# Shaping a nanobody against a dienelactone hydrolase family protein

The starting design was a 126-residue nanobody, modelled with its CDR3 loop lying across the helices and adjoining loops of a dienelactone hydrolase family protein from Endozoicomonas. Every structure here, and every gain, loss or tie, was computed rather than measured.

Target: MNTLIVSDIFGRTDALEALAQSLSGHVNILDPYDSVKTGFSSESEAYEAFTQSVGMDRYAAILAKKVSSYTKPLTLIGFSAGASAIWKISDLPAIPSGSTAICFYGSQIRHWEQINPTIPTHLIFPEHEKHFDVALLMDNLSQKEKVTIEQVPYLHGFMNKQSMQFNHEGYHAFIQQLT

Starting nanobody: QVQLVESGGGLVQAGGSLRLSCAASGRTASTYSMGWFRQAPGKEREIVGAIFSGSGDTYYADSVRGRVTISRDYAQNTVYLQMNSLKPEDTAVYYCAALDFDLRQVLLYARFYIYWGQGTQVTVSS

The predicted pose of the binder on its target:
């Protein structure tokens, strides 16, 4: 089984590498910064770097190119910006047949609700988001044939051990599900 | 950074021709794939055609089949859209856009293009 983890705006971090090591099979990480560990000291530093040098449109294009190099089914697992990048490409023929996606707290998905994934896509939303009505978004997206949705009693970033919003119980539960 | 400026739009009679220009600043046009898109009032922005950065191959939407040509002028850092046999349904705002990938599946969709011009109006009278 090939697994491609698509990082948030922090890119490659020790936390994400540890997450990848806890999964079985062949696991790769895609990040916005060409596999360079950036070592951002704050969210605002990471956000500035992402928006100034990459952005969501380019990150999605990078992901589209990466998945087009595979011929066998992929499990795509994305976090935050990475989840939204997966959503943005989820209807492309470049994705190998039989692939599936798991999208953790992809808040930017709200900007592309019109996309209809051609692969099974499981969306995991937090209890609350600051900038939009999560329940409304979930209702709109739940109508799509290939989409399944789960809301969890955790906050944005709960799967990132280096986040203030990290949740040990949520992390452990999902690692168990993914192995 | 790349900035894109379209020009050459205007009013033309059905059956006429126009050449739109997209002047790029910063990097050369040879480093970017370029797309031409159009948006009619009340409609979604749609692809007209694209020219690939690497191969120089072109793509054209069926709706403009045989009536448009995309070309480059590397010295002027400019991409052109030559439109012939214009029809009233070609009336739209035309945009050029740039992306530094040459993956066909990506180049067909506006949502992947990073740099956009301001647009130029083309009006085709009957």
């Amino acid at each position: 089984m090939n697994t491609l983890i698509v990082s948030d705006i922090f890119g490659r971090t020790d936390a994400l590498e540890a997450l990848a090591q806890s999964l079985s099979g062949h696991v790769n990480i895609l990040d916005p910064y060409d596999s360079v560990k950036t070592g951002f000291s704050s969210e605002s530093e990471a956000y500035e770097a992402f928006t100034q040098s990459v952005g969501m449109d380019r990150y999605a294009a990078i992901l589209a190119k990466k998945v087009s190099s595979y011929t066998k089914p992929l499990t795509l697992i994305g976090f935050s910006a990475g989840a939204s990048a997966i959503w943005k490409i989820s209807d492309l023929p470049a994705i190998p047949s039989g692939s599936t996606a798991i999208c953790f707290y992809g808040s930017q998905i709200r900007h592309w609700e019109q996309i209809n994934p051609t692969i099974p896509t499981h969306l995991i939303f937090p209890e609350h988001e600051k900038h939009f009505d999560v329940a409304l978004l979930m209702d709109n997206l739940s109508q799509k044939e290939k989409v399944t949705i789960e809301q969890v009693p955790y906050l944005h970033g709960f799967m990132n051990k280096q986040s203030m919003q990290f949740n040990h119980e949520g992390y452990h539960a999902f690692i168990q599900q993914l192995t | 950074q790349v900035q894109l400026v379209e020009s050459g739009g205007g009013l033309v009679q059905a059956g006429g021709s126009l050449r739109l220009s997209c002047a790029a600043s910063g990097r050369t046009a040879s480093t970017y794939s370029m797309g031409w898109f159009r948006q009619a009032p009340g409609k979604e922005r749609e692809i007209v055609g694209a020219i690939f950065s690497g191969s120089g191959d072109t793509y054209y939407a069926d709706s403009v089949r045989g009536r448009v040509t995309i070309s480059r002028d590397y010295a002027q850092n400019t991409v052109y859209l030559q439109m012939n046999s214009l029809k009233p349904e070609d009336t739209a705002v035309y945009y050029c856009a740039a992306l530094d990938f040459d993956l066909r599946q990506v180049l067909l969709y506006a949502r992947f293009y990073i740099y956009w011009g301001q647009g130029t109006q083309v009006t085709v009278s009957s």

Numbering runs sequentially along each chain, without an antibody scheme. The nanobody's Phe101, Val106, Tyr109 and Phe112 covered a largely nonpolar target patch around Ala61 and Leu92. Its Asp100 and Arg111 formed salt bridges with the target's Arg58 and Asp91, respectively. Each mutant was built from and compared with the incumbent, the best design so far.

## 1. Arg111Glu + Ile114Tyr

Besides pairing with the target's Asp91, the nanobody's Arg111 hydrogen-bonded to Lys88 and packed against Lys88 and Ile115. Its Ile114 rested on the target's Arg58.

Under these replacements, predicted binding was worse, and no reliable pose emerged. A glutamate facing Asp91 would turn attraction into repulsion, though the bulkier tyrosine may have contributed.

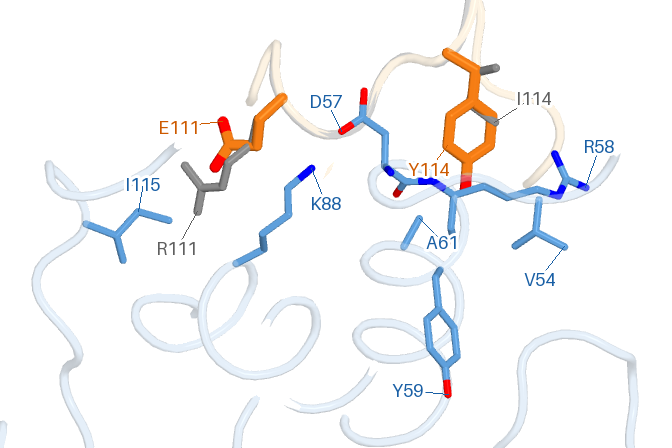
Arg111Glu + Ile114Tyr, laid onto the earlier pose near Arg58 and Lys88, with old side chains gray, new ones orange and target residues blue. Dashes in these pictures mark polar contacts in a single prediction; a bond that most other predictions lack is treated as absent in the text.

## 2. Phe101Asp + Ile114Glu

The nanobody's Phe101 lay against the target's Ala61, Ile62 and Lys65, and its Ile114 against Arg58.

Predicted affinity went down, and the complex could not be placed with confidence. Although basic target residues were nearby, shielding two new carboxylates from water may have cost more than it returned.

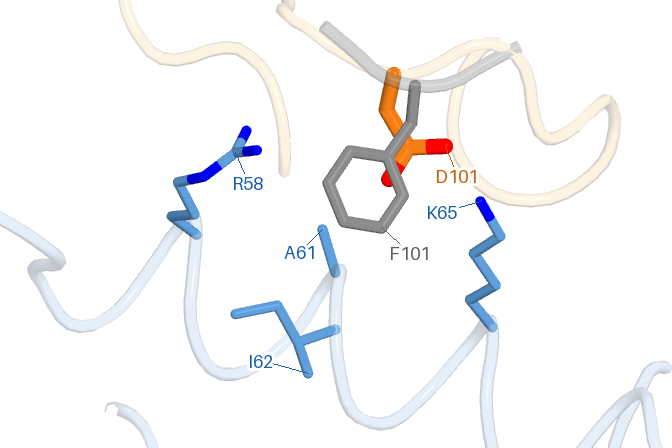
Phe101Asp beside the target's Arg58, Ala61, Ile62 and Lys65.

## 3. Phe101Asn + Val106Ile

The nanobody's Phe101 and Val106 both touched the target's helical Ala61, with the ring extending to Ile62 and Lys65.

This mutant was predicted to be a far better binder and became the incumbent. Asn101 hydrogen-bonded to the backbone of Ala61, while Ile106 kept packing on that residue. Nearby, the nanobody's Asp102 gained a salt bridge with Lys65, and its Leu103 reached Ser68. A small, neutral amide may have let the loop settle closer, but the two replacements share the credit.

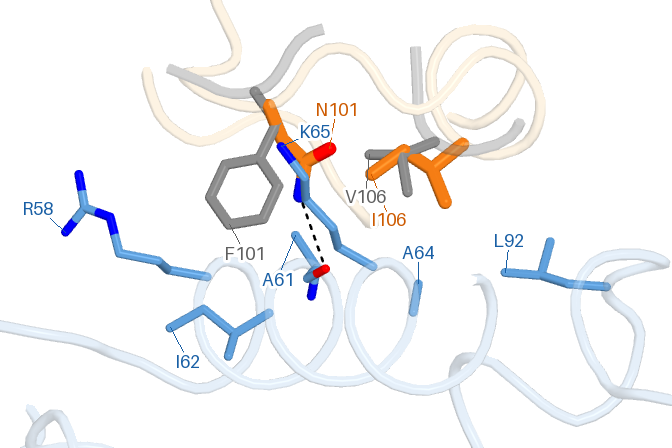
Phe101Asn + Val106Ile near the target's Ala61, Ile62, Lys65 and Leu92.

## 4. Leu103Tyr

The nanobody's Leu103 sat along the target helix, against Ala64, Lys65 and Ser68.

The computed effect on binding was about neutral, so leucine stayed. Tyrosine touched the same target residues. Elsewhere, the nanobody's Asn101 gained packing on Ala61 and its Gln105 lost packing on Ala94. The site apparently had room for a ring without rewarding it.

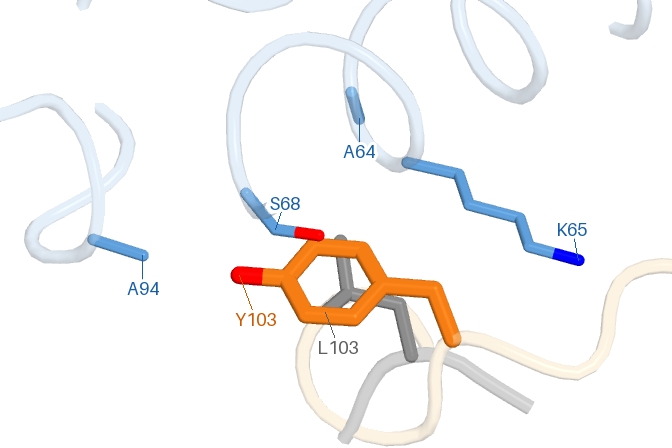
Leu103Tyr beside the target's Ala64, Lys65 and Ser68.

## 5. Leu103Asn + Tyr109Ser

Here the nanobody's Leu103, on the target helix, was changed along with Tyr109, which leaned on Leu92 in a target loop.

With this pair, modelled binding was far worse and the pose uncertain. Both replacements exchanged sizeable packing surfaces for short polar groups, probably leaving the target's nonpolar surface poorly covered.

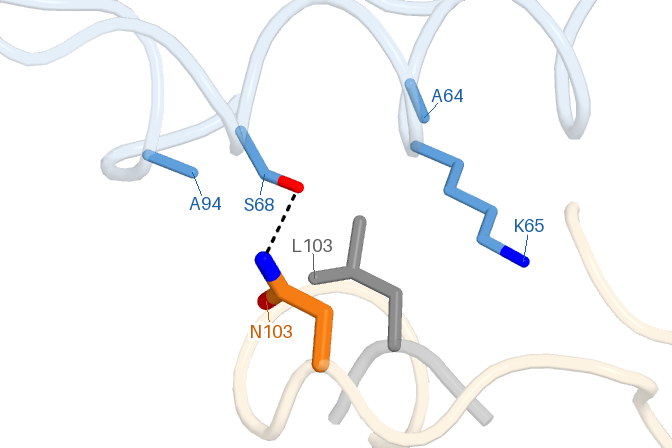
Leu103Asn beside the target's Ala64, Lys65 and Ser68.

## 6. Leu108Arg + Tyr115Glu

Both positions belong to CDR3. Leu108 had no lasting contact with the target, and Tyr115 only grazed its Arg58.

Predicted affinity went up, and both replacements were carried forward. Neither new side chain held a steady target contact. The nanobody's Asn101 gained packing on Ala61 and its Ile106 on Leu92, while Leu103 lost Ser68. An indirect adjustment of the loop is plausible, but the contacts did not establish a cause.

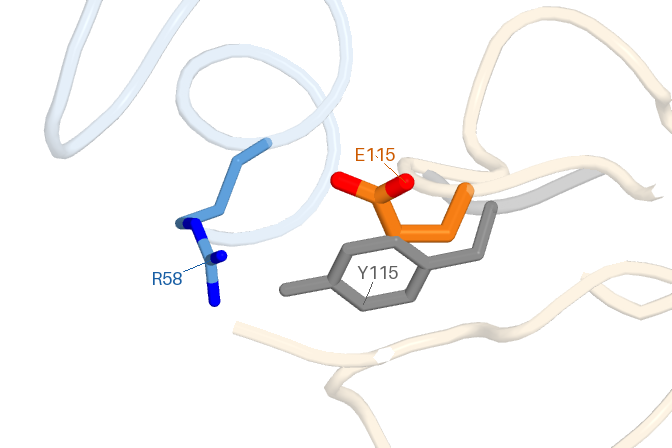
Tyr115Glu near the target's Arg58.

## 7. Arg111Lys + Ile114Pro

In the incumbent, Arg111 held the target's Lys88 and Asp91 and packed against Trp112 and Ile115. The nanobody's Ile114 lay on Asp57 and Arg58.

The mutant was modelled as a far worse binder than the incumbent, with no dependable pose. Lysine kept the charge but lacked arginine's broad hydrogen-bonding head, while proline could have distorted the loop. Either might account for the loss.

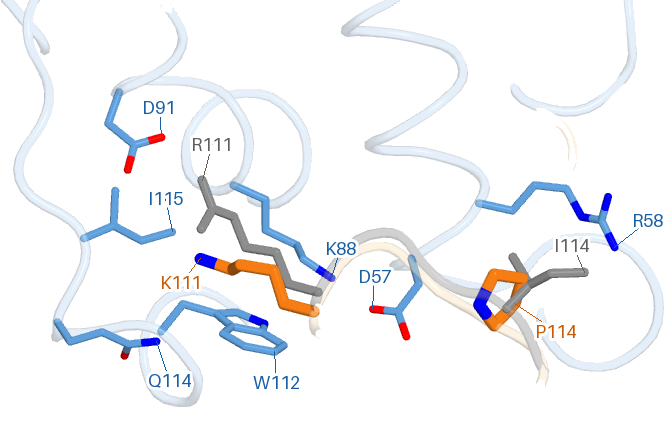
Arg111Lys + Ile114Pro, laid onto the earlier pose near the target's Asp57, Arg58, Lys88 and Asp91.

## 8. Phe52Leu

The nanobody's Phe52, in CDR2, made no consistent contact with the target.

The predicted effect was favorable for binding, and this mutant took over as incumbent. Leu52 also stayed off the target, but the nanobody's Leu103 gained packing against Lys65 and Ser68. Perhaps the smaller side chain changed how CDR3 was supported, although the contacts did not reveal how.

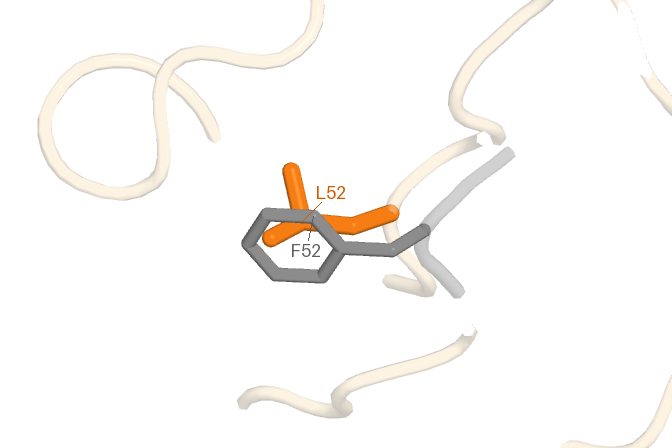
Phe52Leu, with no target residue close enough to be drawn.

## 9. Asn101Tyr + Leu103Gln

The nanobody's Asn101 packed on the target's Ala61 and hydrogen-bonded to its backbone. Leu103 covered Ala64, Lys65 and Ser68 further along that helix.

Under these replacements, computed binding was far worse, and no convincing arrangement was found. Tyrosine probably could not reproduce the amide's close bond, and glutamine put a polar group where leucine and tyrosine had both served.

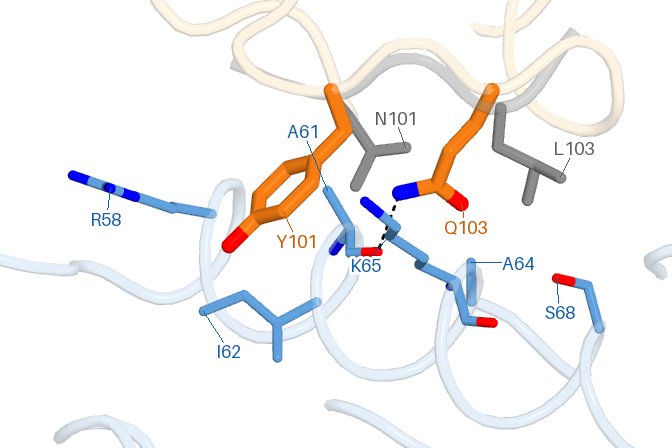
Asn101Tyr + Leu103Gln along the target's Ala61, Ala64, Lys65 and Ser68.

## 10. Tyr109His + Ile114Leu

The nanobody's Tyr109 rested on the target's Leu92, and its Ile114 on Asp57 and Arg58.

Expected affinity fell steeply, and the incumbent stayed. His109 only brushed Leu92, while Leu114 scarcely reached Arg58 and no longer packed on Asp57. A smaller, more polar ring and a shifted branch point seem to have loosened both contacts, modest as the changes looked.

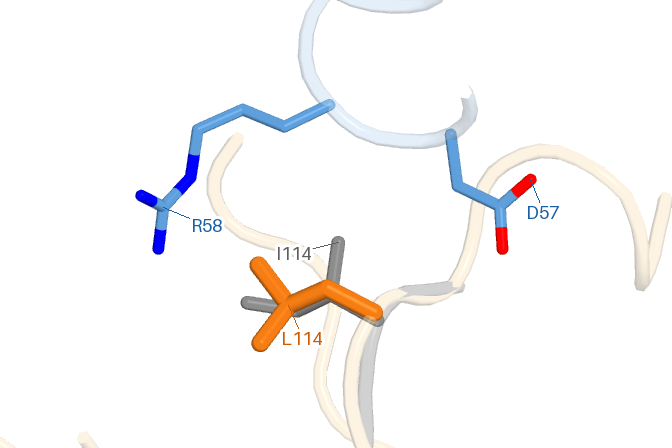
Ile114Leu beside the target's Asp57 and Arg58.

## 11. Leu99Lys

Near the start of CDR3, Leu99 made only glancing contact with the target's Ala61.

This mutant was predicted to be a far worse binder, and its placement was unreliable. So faint a contact hardly explains the loss. Leucine may have braced the loop, or the new charge may have been unwelcome near the target's nonpolar patch.

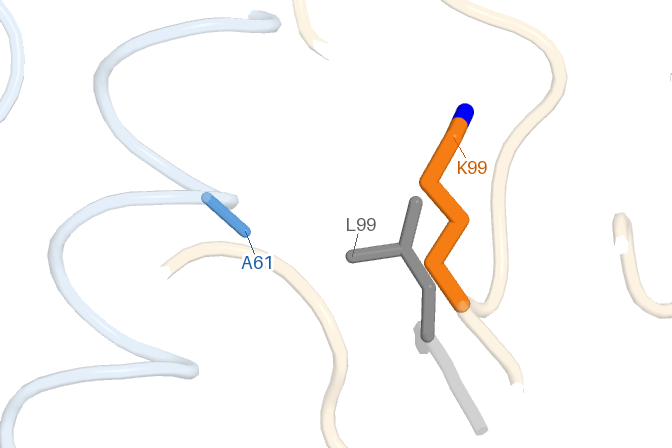
Leu99Lys near the target's Ala61.

## 12. Asp102Gln + Gln105Val

The nanobody's Asp102 formed a salt bridge with the target's Lys65. Its Gln105 packed on Ala94 and hydrogen-bonded to that loop residue's backbone.

The modelled effect was strongly unfavorable for binding, with no trustworthy pose. Glutamine lacks the charge for the salt bridge, and valine's side chain cannot hydrogen-bond, so two polar anchors were probably lost together.

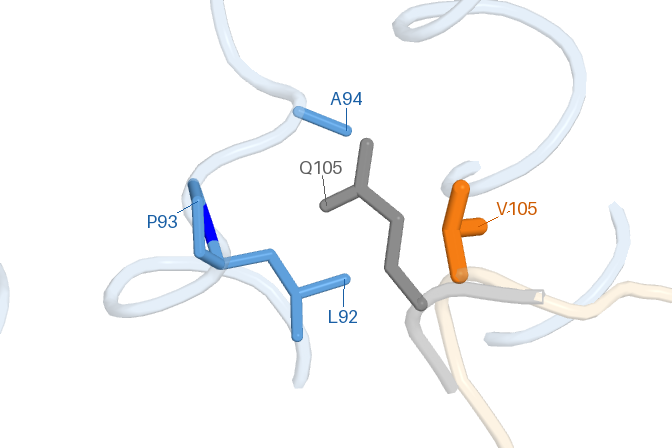
Gln105Val beside the target's Leu92, Pro93 and Ala94.

## 13. Phe112Trp

The nanobody's Phe112 nestled among the target's Ala60, Ala61, Ile89 and Leu92.

With tryptophan there, predicted binding was far worse, and the model settled on no clear pose. As the only replacement, it carried the whole loss. The larger indole likely overfilled a hollow that suited a phenyl ring.

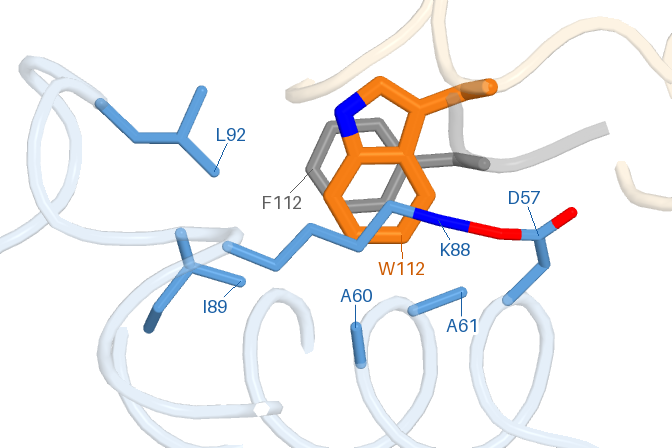
Phe112Trp among the target's Ala60, Ala61, Ile89 and Leu92.

## 14. Leu99Ile + Asp102Glu

The nanobody's Leu99 just skimmed the target's Ala61, while its Asp102 paired with Lys65.

Computed affinity went down, so neither replacement was kept. Glu102 preserved the salt bridge, but Ile99 made no steady target contact, and the nanobody's Leu103 lost its packing on Lys65. The longer acid or the altered branching may have nudged the loop out of register.

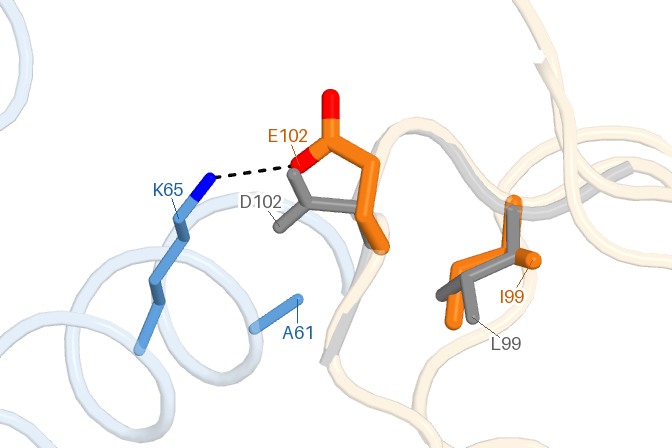
Leu99Ile + Asp102Glu near the target's Ala61 and Lys65.

## 15. Asn101Phe + Phe112Ala

The nanobody's Asn101 bonded to the backbone of the target's Ala61, and its Phe112 filled the adjacent nonpolar hollow.

This mutant was expected to bind far worse than the incumbent, and its pose was unresolved. Restoring the original ring at 101 gave up the hydrogen-bonding amide, while alanine presumably left the hollow empty. Their separate costs could not be told apart.

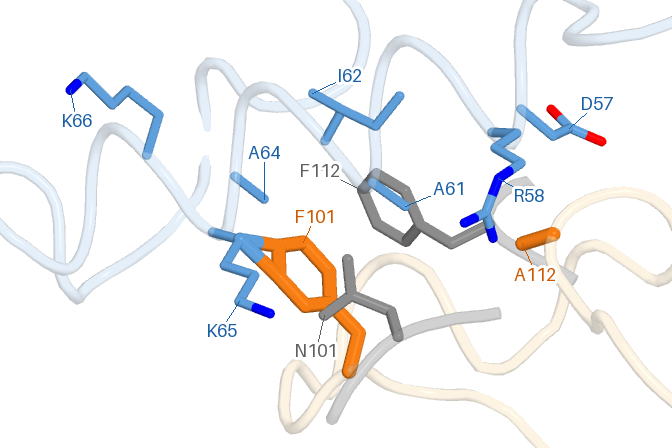
Asn101Phe + Phe112Ala near the target's Arg58, Ala61, Ile62 and Lys65.

## 16. Arg111Lys

The nanobody's Arg111 bridged to the target's Asp91, hydrogen-bonded with Lys88, and packed on Lys88 and Ile115.

The predicted effect was sharply unfavorable, again without a credible pose. Lysine alone thus sufficed for a loss like that of mutant 7. Positive charge was evidently not enough: arginine's flat guanidinium probably supplied reach and hydrogen-bond geometry that a single amine could not.

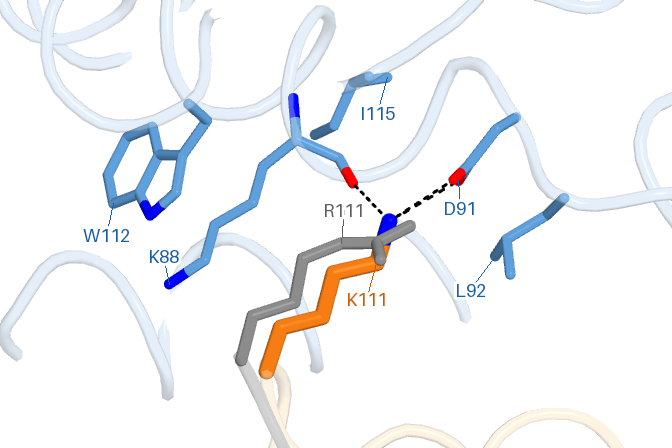
Arg111Lys beside the target's Lys88, Asp91 and Ile115.

## What this target wants from a binder

The best design was mutant 8, carrying Phe52Leu + Phe101Asn + Val106Ile + Leu108Arg + Tyr115Glu. It had a confidently modelled interface and was predicted to bind far better than the start.

Final nanobody: QVQLVESGGGLVQAGGSLRLSCAASGRTASTYSMGWFRQAPGKEREIVGAILSGSGDTYYADSVRGRVTISRDYAQNTVYLQMNSLKPEDTAVYYCAALDNDLRQILRYARFYIEWGQGTQVTVSS

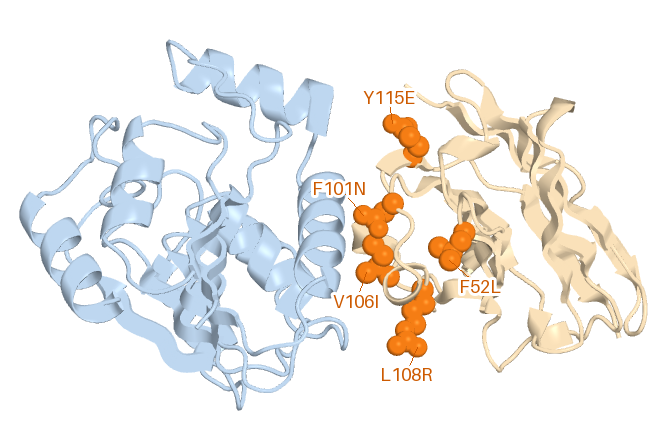
The final complex, with the target pale blue, the nanobody pale orange and side chains differing from the start as orange spheres.

The predictions favored a closely fitted nonpolar center, with the nanobody's Phe112 in the target's Ala60, Ala61, Ile89 and Leu92 hollow, and Ile106 and Tyr109 against Leu92. Leucine or tyrosine served at nanobody position 103, and isoleucine at 114.

Around that center, they favored precise polar partners from the nanobody: Arg111 for the target's Asp91 and Lys88, Asp100 for Arg58, Asp102 for Lys65, and the amides Asn101 and Gln105 for the backbones of Ala61 and Ala94. Asp100 was never varied, and most of these preferences came from paired replacements. Predicted gains also arose without direct target contact, from Leu52 and from Arg108 with Glu115.

The clearest things to avoid, each predicted to be very costly on its own, were lysine at nanobody position 99 or 111 and tryptophan at 112. Even replacements that kept charge or aromatic character fared poorly when they changed the shape of a closely fitted side chain.